# Side-chain replacements in a minibinder against JAMM1

The target is the desampylating metalloprotease JAMM1 from Halobacteria.

Target sequence: MTRESDTGEHLPADAADSEDQPTLVIPDSICEEICDHARDGAPEEICGILGGSFDANRSRVESSYPTVNVADTPRTRYRIDPEEQLECFERLEAAGEEIVGFYHTHPNGPARPSETDVEAATWPDRSYVIVSLEPFAVGSWRWRSGDAVGGESGGQFERERIIS

Starting minibinder sequence: MKRPKTFREEILDIVLDWLKKSKSKKDGEEVYNDLKEQQKYYKDEEEFLELAKRVVKRRIKRR

All structures and binding outcomes described here are computed predictions, not measurements.

## Helices 1 and 3 and the surface around target L86

The first design carries I14V/K53M, and for binding to the target the pair is predicted to be highly beneficial. Neither position, 14 in binder helix 1 or 53 in helix 3, keeps a steady contact with the target before or after. The new contacts are further along helix 3, where V55 now rests against target F89 and R58 against target E90. A smaller branched side chain at one site and the loss of a charge at the other may change how the helices settle, but the two effects cannot be separated. This design becomes the parent, the best so far and the one on which further replacements are made.

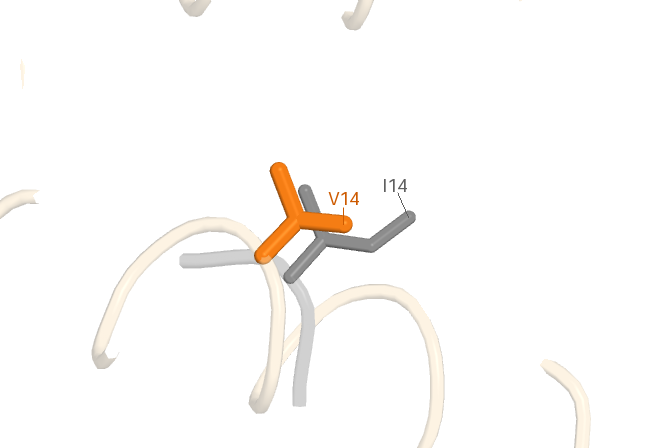
The I14V site, with no target residue near enough to draw; close-ups show the old side chain in gray, the new one in orange and target residues in blue. In every panel, a dashed line is a polar contact in that particular model; only those that persist from model to model count as bonds in the text.

As a result of V15Y, much of the predicted affinity is lost. In the parent, this helix 1 valine only grazes target L86, and with tyrosine the binder can no longer be placed reliably on the target. That leaves no new contacts to interpret, though a plausible reading is that the ring needs more room than the site offers. The parent keeps V15.

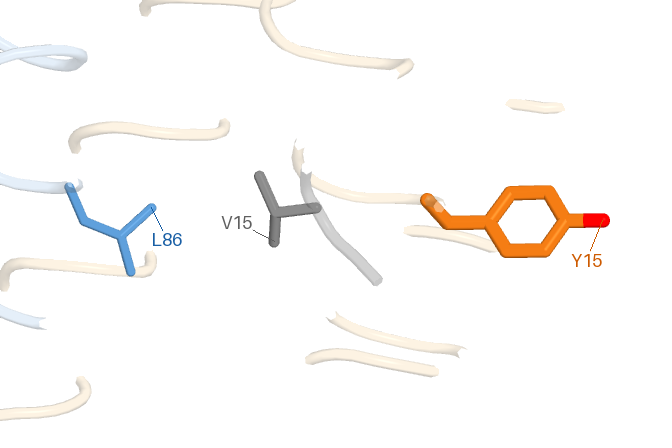
V15Y beside target L86, with the variant laid onto the parent's pose.

Put simply, M53K/K57E is expected to make the binder stick far less tightly. Neither helix 3 residue has a lasting target contact in the parent, yet the variant has no dependable docked position. The pair restores the original lysine at 53 and reverses the charge at 57. An added carboxylate could be unwelcome on a helix that faces target E87, E90 and E93, or the methionine could matter to the binder's fold. The contacts do not settle it, and neither replacement is kept.

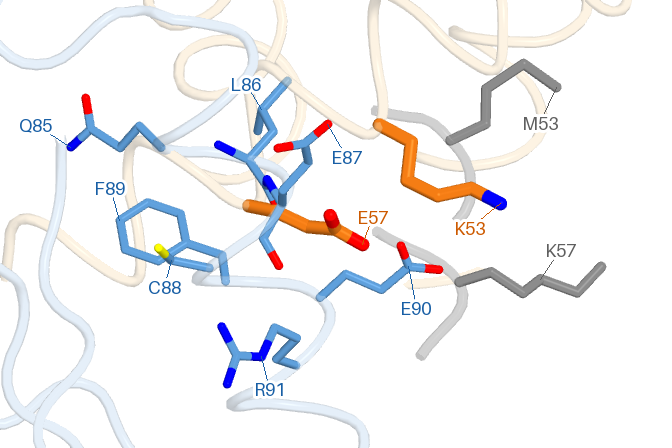
M53K/K57E laid onto the parent's pose, with target Q85, L86, E87, C88, F89, E90 and R91.

For binding to the target, A52I is predicted to be very harmful. The helix 3 alanine just brushes target L86, whereas isoleucine makes full contact with it. Meanwhile, binder R8 and F48 both come off target P82, and relieving a close approach between the like charges of binder R3 and target R79 does not compensate. The larger side chain probably acts as a wedge, gaining its own contact at the expense of the surrounding fit. Alanine stays.

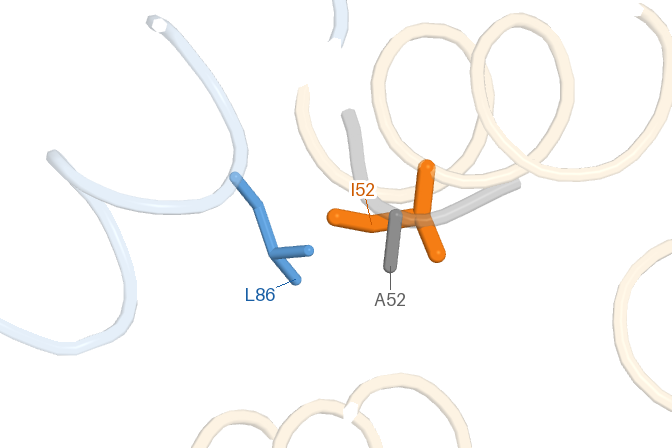
A52I and target L86.

## Helix 1, from target P82 to W123

With L12I, predicted affinity is neither gained nor lost. The binder's leucine lies against target P82, Q85 and L86, and isoleucine keeps P82 and L86 while exchanging Q85 for E83. Its neighbours adjust too: binder R8 shifts its packing from P82 to E83, and binder L19 reaches target F89 and W123. On the other side of the balance, binder F48 leaves P82 and binder E9 loses its salt bridge to target R79. The two isomers seem to support different but equivalent arrangements, and the parent is unchanged.

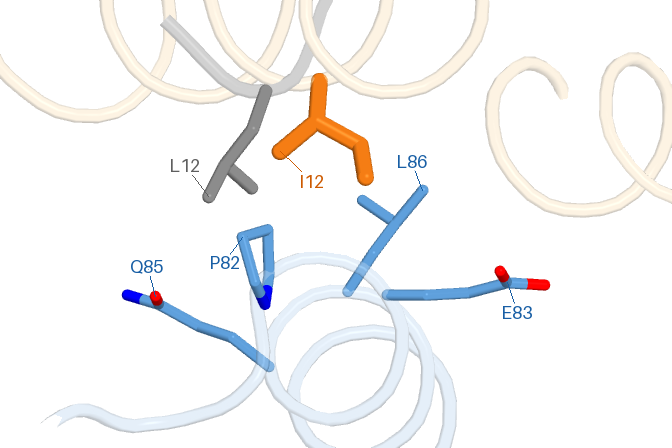
L12I among target P82, E83, Q85 and L86.

L16A makes the binder stick more tightly in the prediction. Leucine at this helix 1 position touches target F89 and W123, while alanine reaches only W123. However, binder L19 now takes up the contact with F89, and binder V15 closes onto target L86. The likely explanation is that leucine holds the helix slightly off the aromatic surface, and a methyl group lets the neighbouring side chains seat themselves. L16A joins I14V/K53M in the new parent.

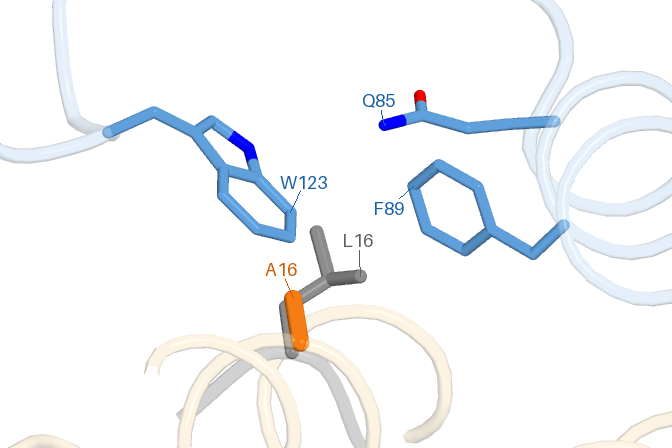
L16A with target Q85, F89 and W123.

## Helix 2

For modelled binding, D34Y is inconsequential. Neither aspartate nor tyrosine at this position in binder helix 2 holds a contact with the target, so the added aromatic surface has no partner there. A further hydrogen bond appears between binder K20 and target T122 without changing the outcome, and the replacement is not carried forward.

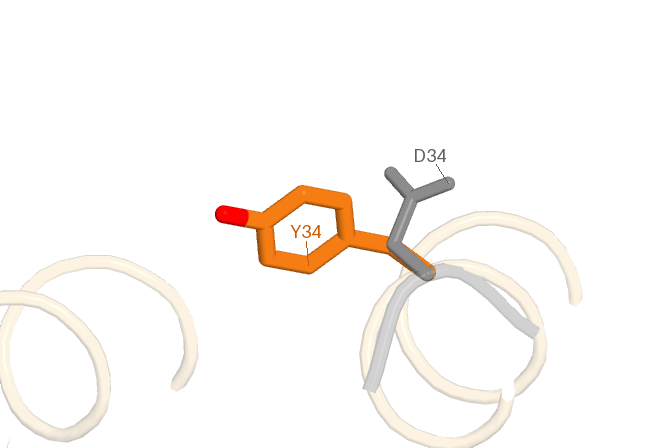
D34Y, with no target residue close enough to be shown.

## Target E90, L86 and P82, and the binder's N-terminal loop

As a result of R54Y, predicted affinity falls sharply. In the parent, R54 on helix 3 lies along target E90 and forms a salt bridge with it, whereas tyrosine finds no stable partner. The damage spreads along the helix: binder R58 loses both its packing and its salt bridge with E90, and binder R62 loses its hydrogen bond to the backbone of target G96. This suggests that the long, positive side chain at 54 helps keep the end of helix 3 in register, which a neutral ring cannot do. R54 is retained.

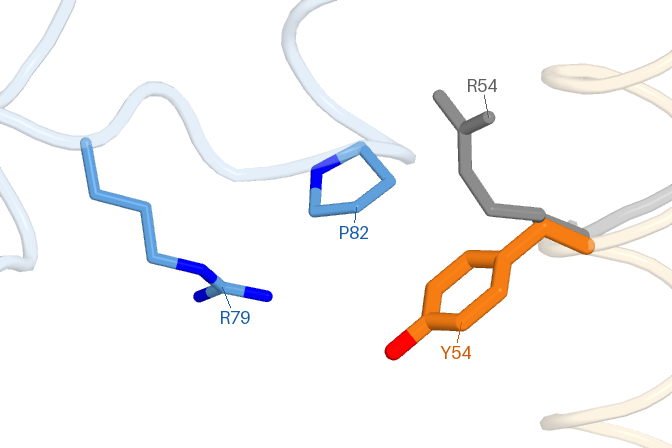
R54Y with target R79 and P82, the parent binder laid onto the new pose.

Put simply, V15L is predicted to make the binder hold on much less tightly. Since L16A, binder V15 has been seated against target L86. Leucine, although larger, makes only glancing contact there, and binder V55 loses L86 as well. Taken with V15Y, this points to a site defined by shape, where compact valine fits and a longer hydrophobic side chain disturbs the way both helices meet the target. The parent stands.

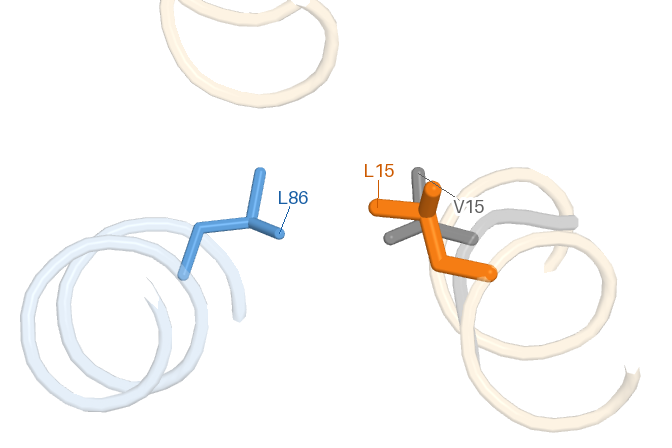
V15L next to target L86.

For binding to the target, L12A/E46K is computed to make little difference. Alanine at binder position 12 still touches target P82 and L86 but gives up Q85, and position 46 in helix 3 has no steady contact with either charge. Binder F48 loses P82, while binder K20 gains packing and a hydrogen bond with target T122. Together with L12I, this suggests that position 12 tolerates nonpolar side chains of different shapes, although E46K could be masking a cost. Neither replacement is adopted.

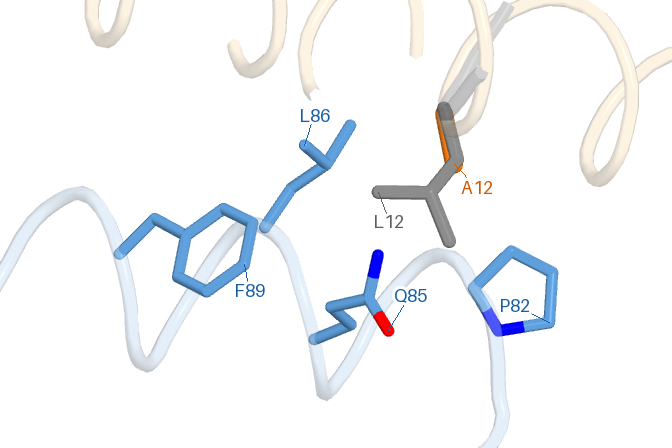
L12A with target P82, Q85, L86 and F89.

Following P4E, predicted affinity stays about where it was. The residue sits in the binder's N-terminal loop and does not engage the target as either proline or glutamate. Freeing the backbone and adding a charge apparently matter little here, and the parent keeps its proline.

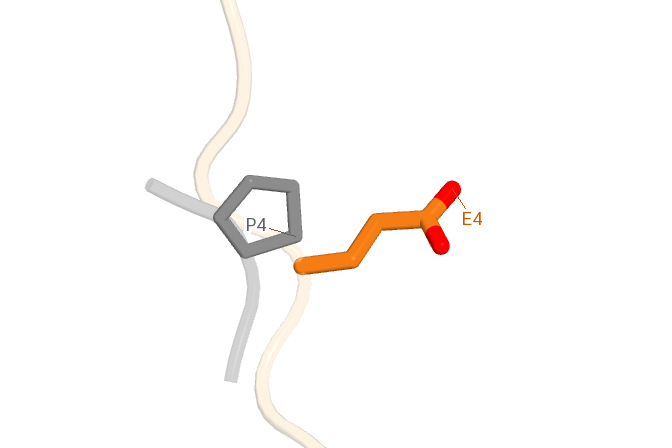
P4E, with no target residue within drawing distance.

## Helix 3 and the target's acidic face

R58K is expected to leave the binder sticking just as before. Lysine reproduces the arginine's contacts, lying against target E90, E93 and A94 and forming the salt bridge to E90. A long aliphatic stem ending in a positive charge seems sufficient, with no particular need for the guanidinium group. As nothing is gained, the parent keeps R58.

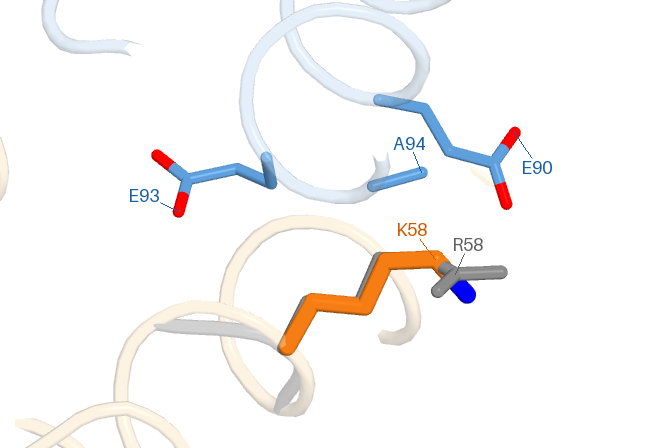
R58K against target E90, E93 and A94.

For predicted binding, R54E is severely harmful. The arginine's packing and salt bridge with target E90 disappear, and the binder docks in a different pose, with E54 paired to target R79 and resting on P82. In the parent's pose the new carboxylate would face E90, so repulsion may drive the move. The new salt bridge therefore belongs to a much poorer arrangement. Because neutral tyrosine also fails at 54, the common factor is probably the loss of the arginine's pairing with E90. The design is set aside.

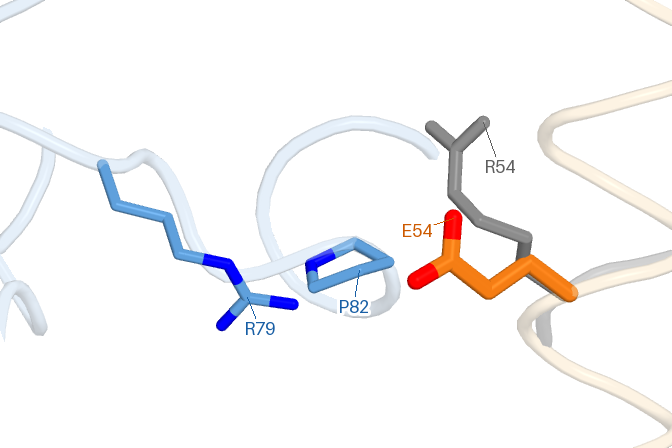
R54E with target R79 and P82, the parent binder superposed on the new pose.

As a result of E47K/L49V, computed affinity neither rises nor falls. Both positions lie early in binder helix 3, flanking F48, and neither holds a target contact before or after. As with the design containing E46K, extra positive charge brings no evident benefit when it has no acidic partner to pair with. The parent is unchanged.

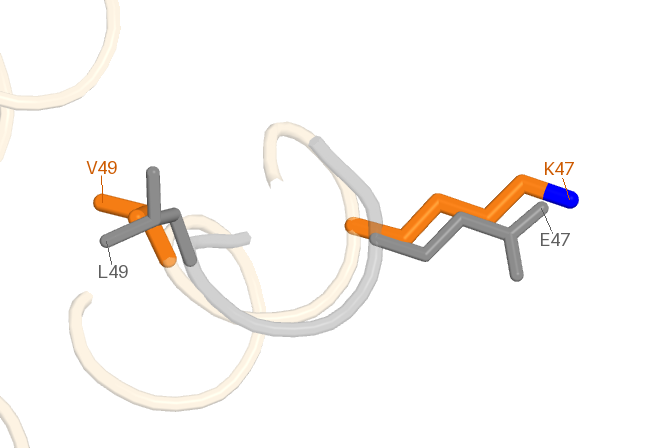
E47K/L49V, with no target residue near enough to appear.

Put simply, R59E makes the modelled binder stick far less tightly. Binder R59 leans on target E93 and forms a salt bridge with it, and glutamate instead puts a negative charge beside that same carboxylate. The effect reaches helix 1, where V15 leaves target L86, L19 leaves target F89, and K20 loses its hydrogen bond to the backbone of target T122. New contacts from binder V15 to target W123 and from binder R62 to target E98 do not make up for this. Local repulsion appears to unsettle both helices, and R59 stays.

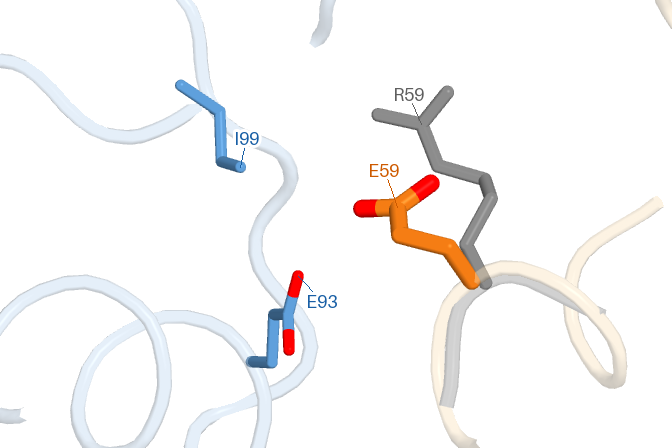
R59E with target E93 and I99, the parent binder laid onto the new pose.

## Helix 2 and the following loop

For binding to the target, D34Y/K43P is predicted to be of no real consequence. The helix 2 tyrosine again makes no lasting target contact, and neither does lysine or proline in the loop leading to helix 3. Binder V55 loses its contact with target L86 at no apparent cost, so that loss alone is unlikely to explain the V15L result. The loop seems to accept a more rigid residue, but the pair is not kept.

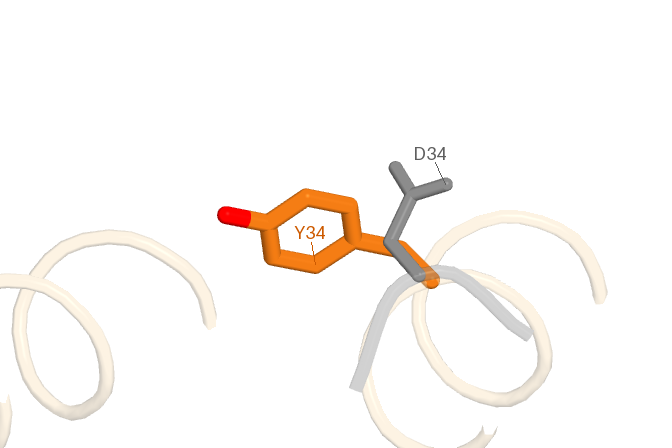
The D34Y site, with no target residue close enough to draw.

## The target surface from W123 to R79

With K20R/F48A, a great deal of predicted affinity is lost. Arginine at binder position 20 preserves the hydrogen bond to the backbone of target T122 and the contact with W123, losing only P124. The change in helix 3 is more drastic: F48 covers target P82, E83 and L86, whereas alanine scarcely reaches L86. Binder R8 also leaves P82 and binder V55 leaves L86, although binder L12 gains target F89 and binder A52 gains L86. Removing the ring looks like the larger cost, but neither replacement is tested alone. Both are dropped.

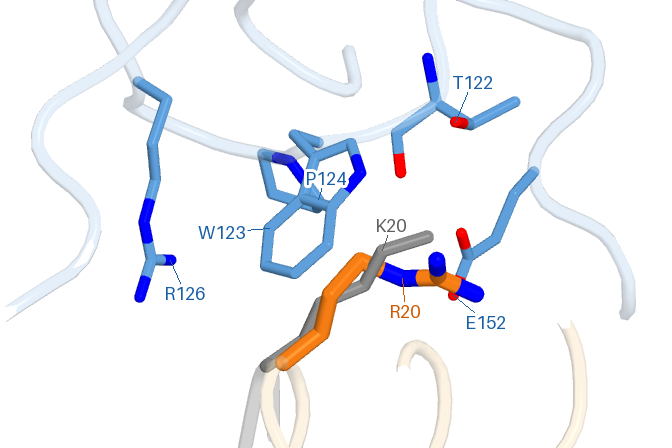
K20R with target T122, W123, P124, R126 and E152.

In the prediction, L19I leaves the binder sticking about as tightly as its parent. The helix 1 leucine contacts target F89, and isoleucine extends this to target I99 and W123. Binder K20 gains a hydrogen bond to target T122 and binder R62 settles against target E93, while binder R58 loses target A94. Either isomer seems to suit this hydrophobic patch, and touching more of it does not in itself improve the design. L19 remains.

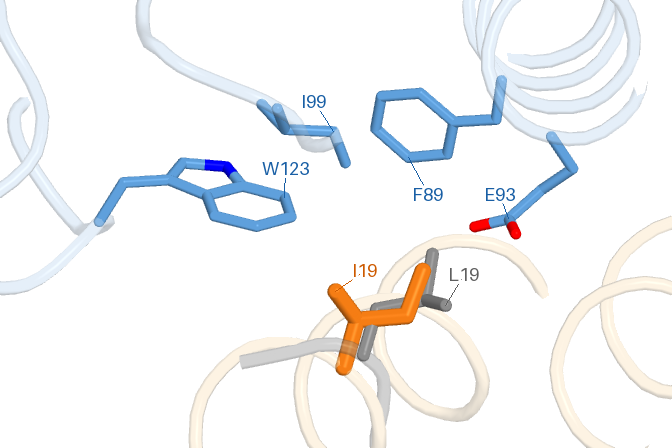
L19I among target F89, E93, I99 and W123.

For binding to the target, E9V is predicted to be inconsequential. The helix 1 glutamate forms a salt bridge with target R79, and valine gives that up for a faint touch on target P82. L12I also loses this bridge without a net penalty. It may be an ion pair that gains little over keeping both charges in water, unlike those of binder R54 and R59. The parent is retained.

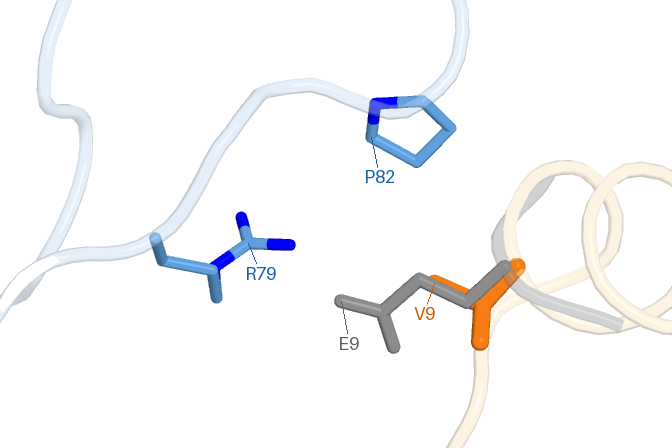
E9V with target R79 and P82.

## The interface as a whole

The best design carries I14V/L16A/K53M. It is predicted to bind far better than the starting design, and its interface is modelled with confidence.

Final sequence: MKRPKTFREEILDVVADWLKKSKSKKDGEEVYNDLKEQQKYYKDEEEFLELAMRVVKRRIKRR

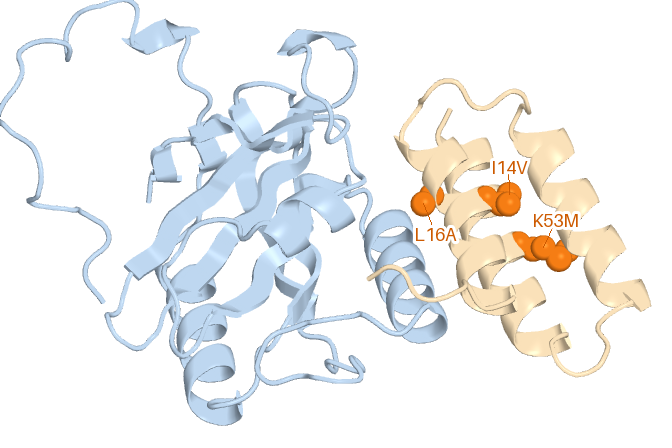
The final complex, with the target in pale blue, the binder in pale orange and the side chains changed by I14V/L16A/K53M as orange spheres.

The predictions favor a binder that meets the target's glutamates with long, positive side chains. On helix 3, R54 and R58 pair with target E90, while R59 and R62 pair with target E93, and R62 also hydrogen-bonds to the backbone of target G96 and E97. On helix 1, R8 pairs with target E83. Lysine serves equally well at 58, but glutamate at 54 or 59 and tyrosine at 54 are to be avoided. The bridge from binder E9 to target R79 appears dispensable.

Beside these charges, the predictions favor a close nonpolar fit over target P82, L86, F89 and W123. Binder L12, V15, A16 and L19 supply it from helix 1, and F48, L51 and V55 from helix 3, with K20 bonding to the backbone of target T122. Small side chains do best at binder positions 15 (valine), 16 and 52 (both alanine), where every larger residue examined fares worse. Positions 12 and 19 accept either leucine or isoleucine. The ring at 48 is worth keeping, as are V14 and M53, although the evidence for each comes only from paired replacements. Adding bulk where the helices already sit close to the target is disfavored, even when it creates a new contact.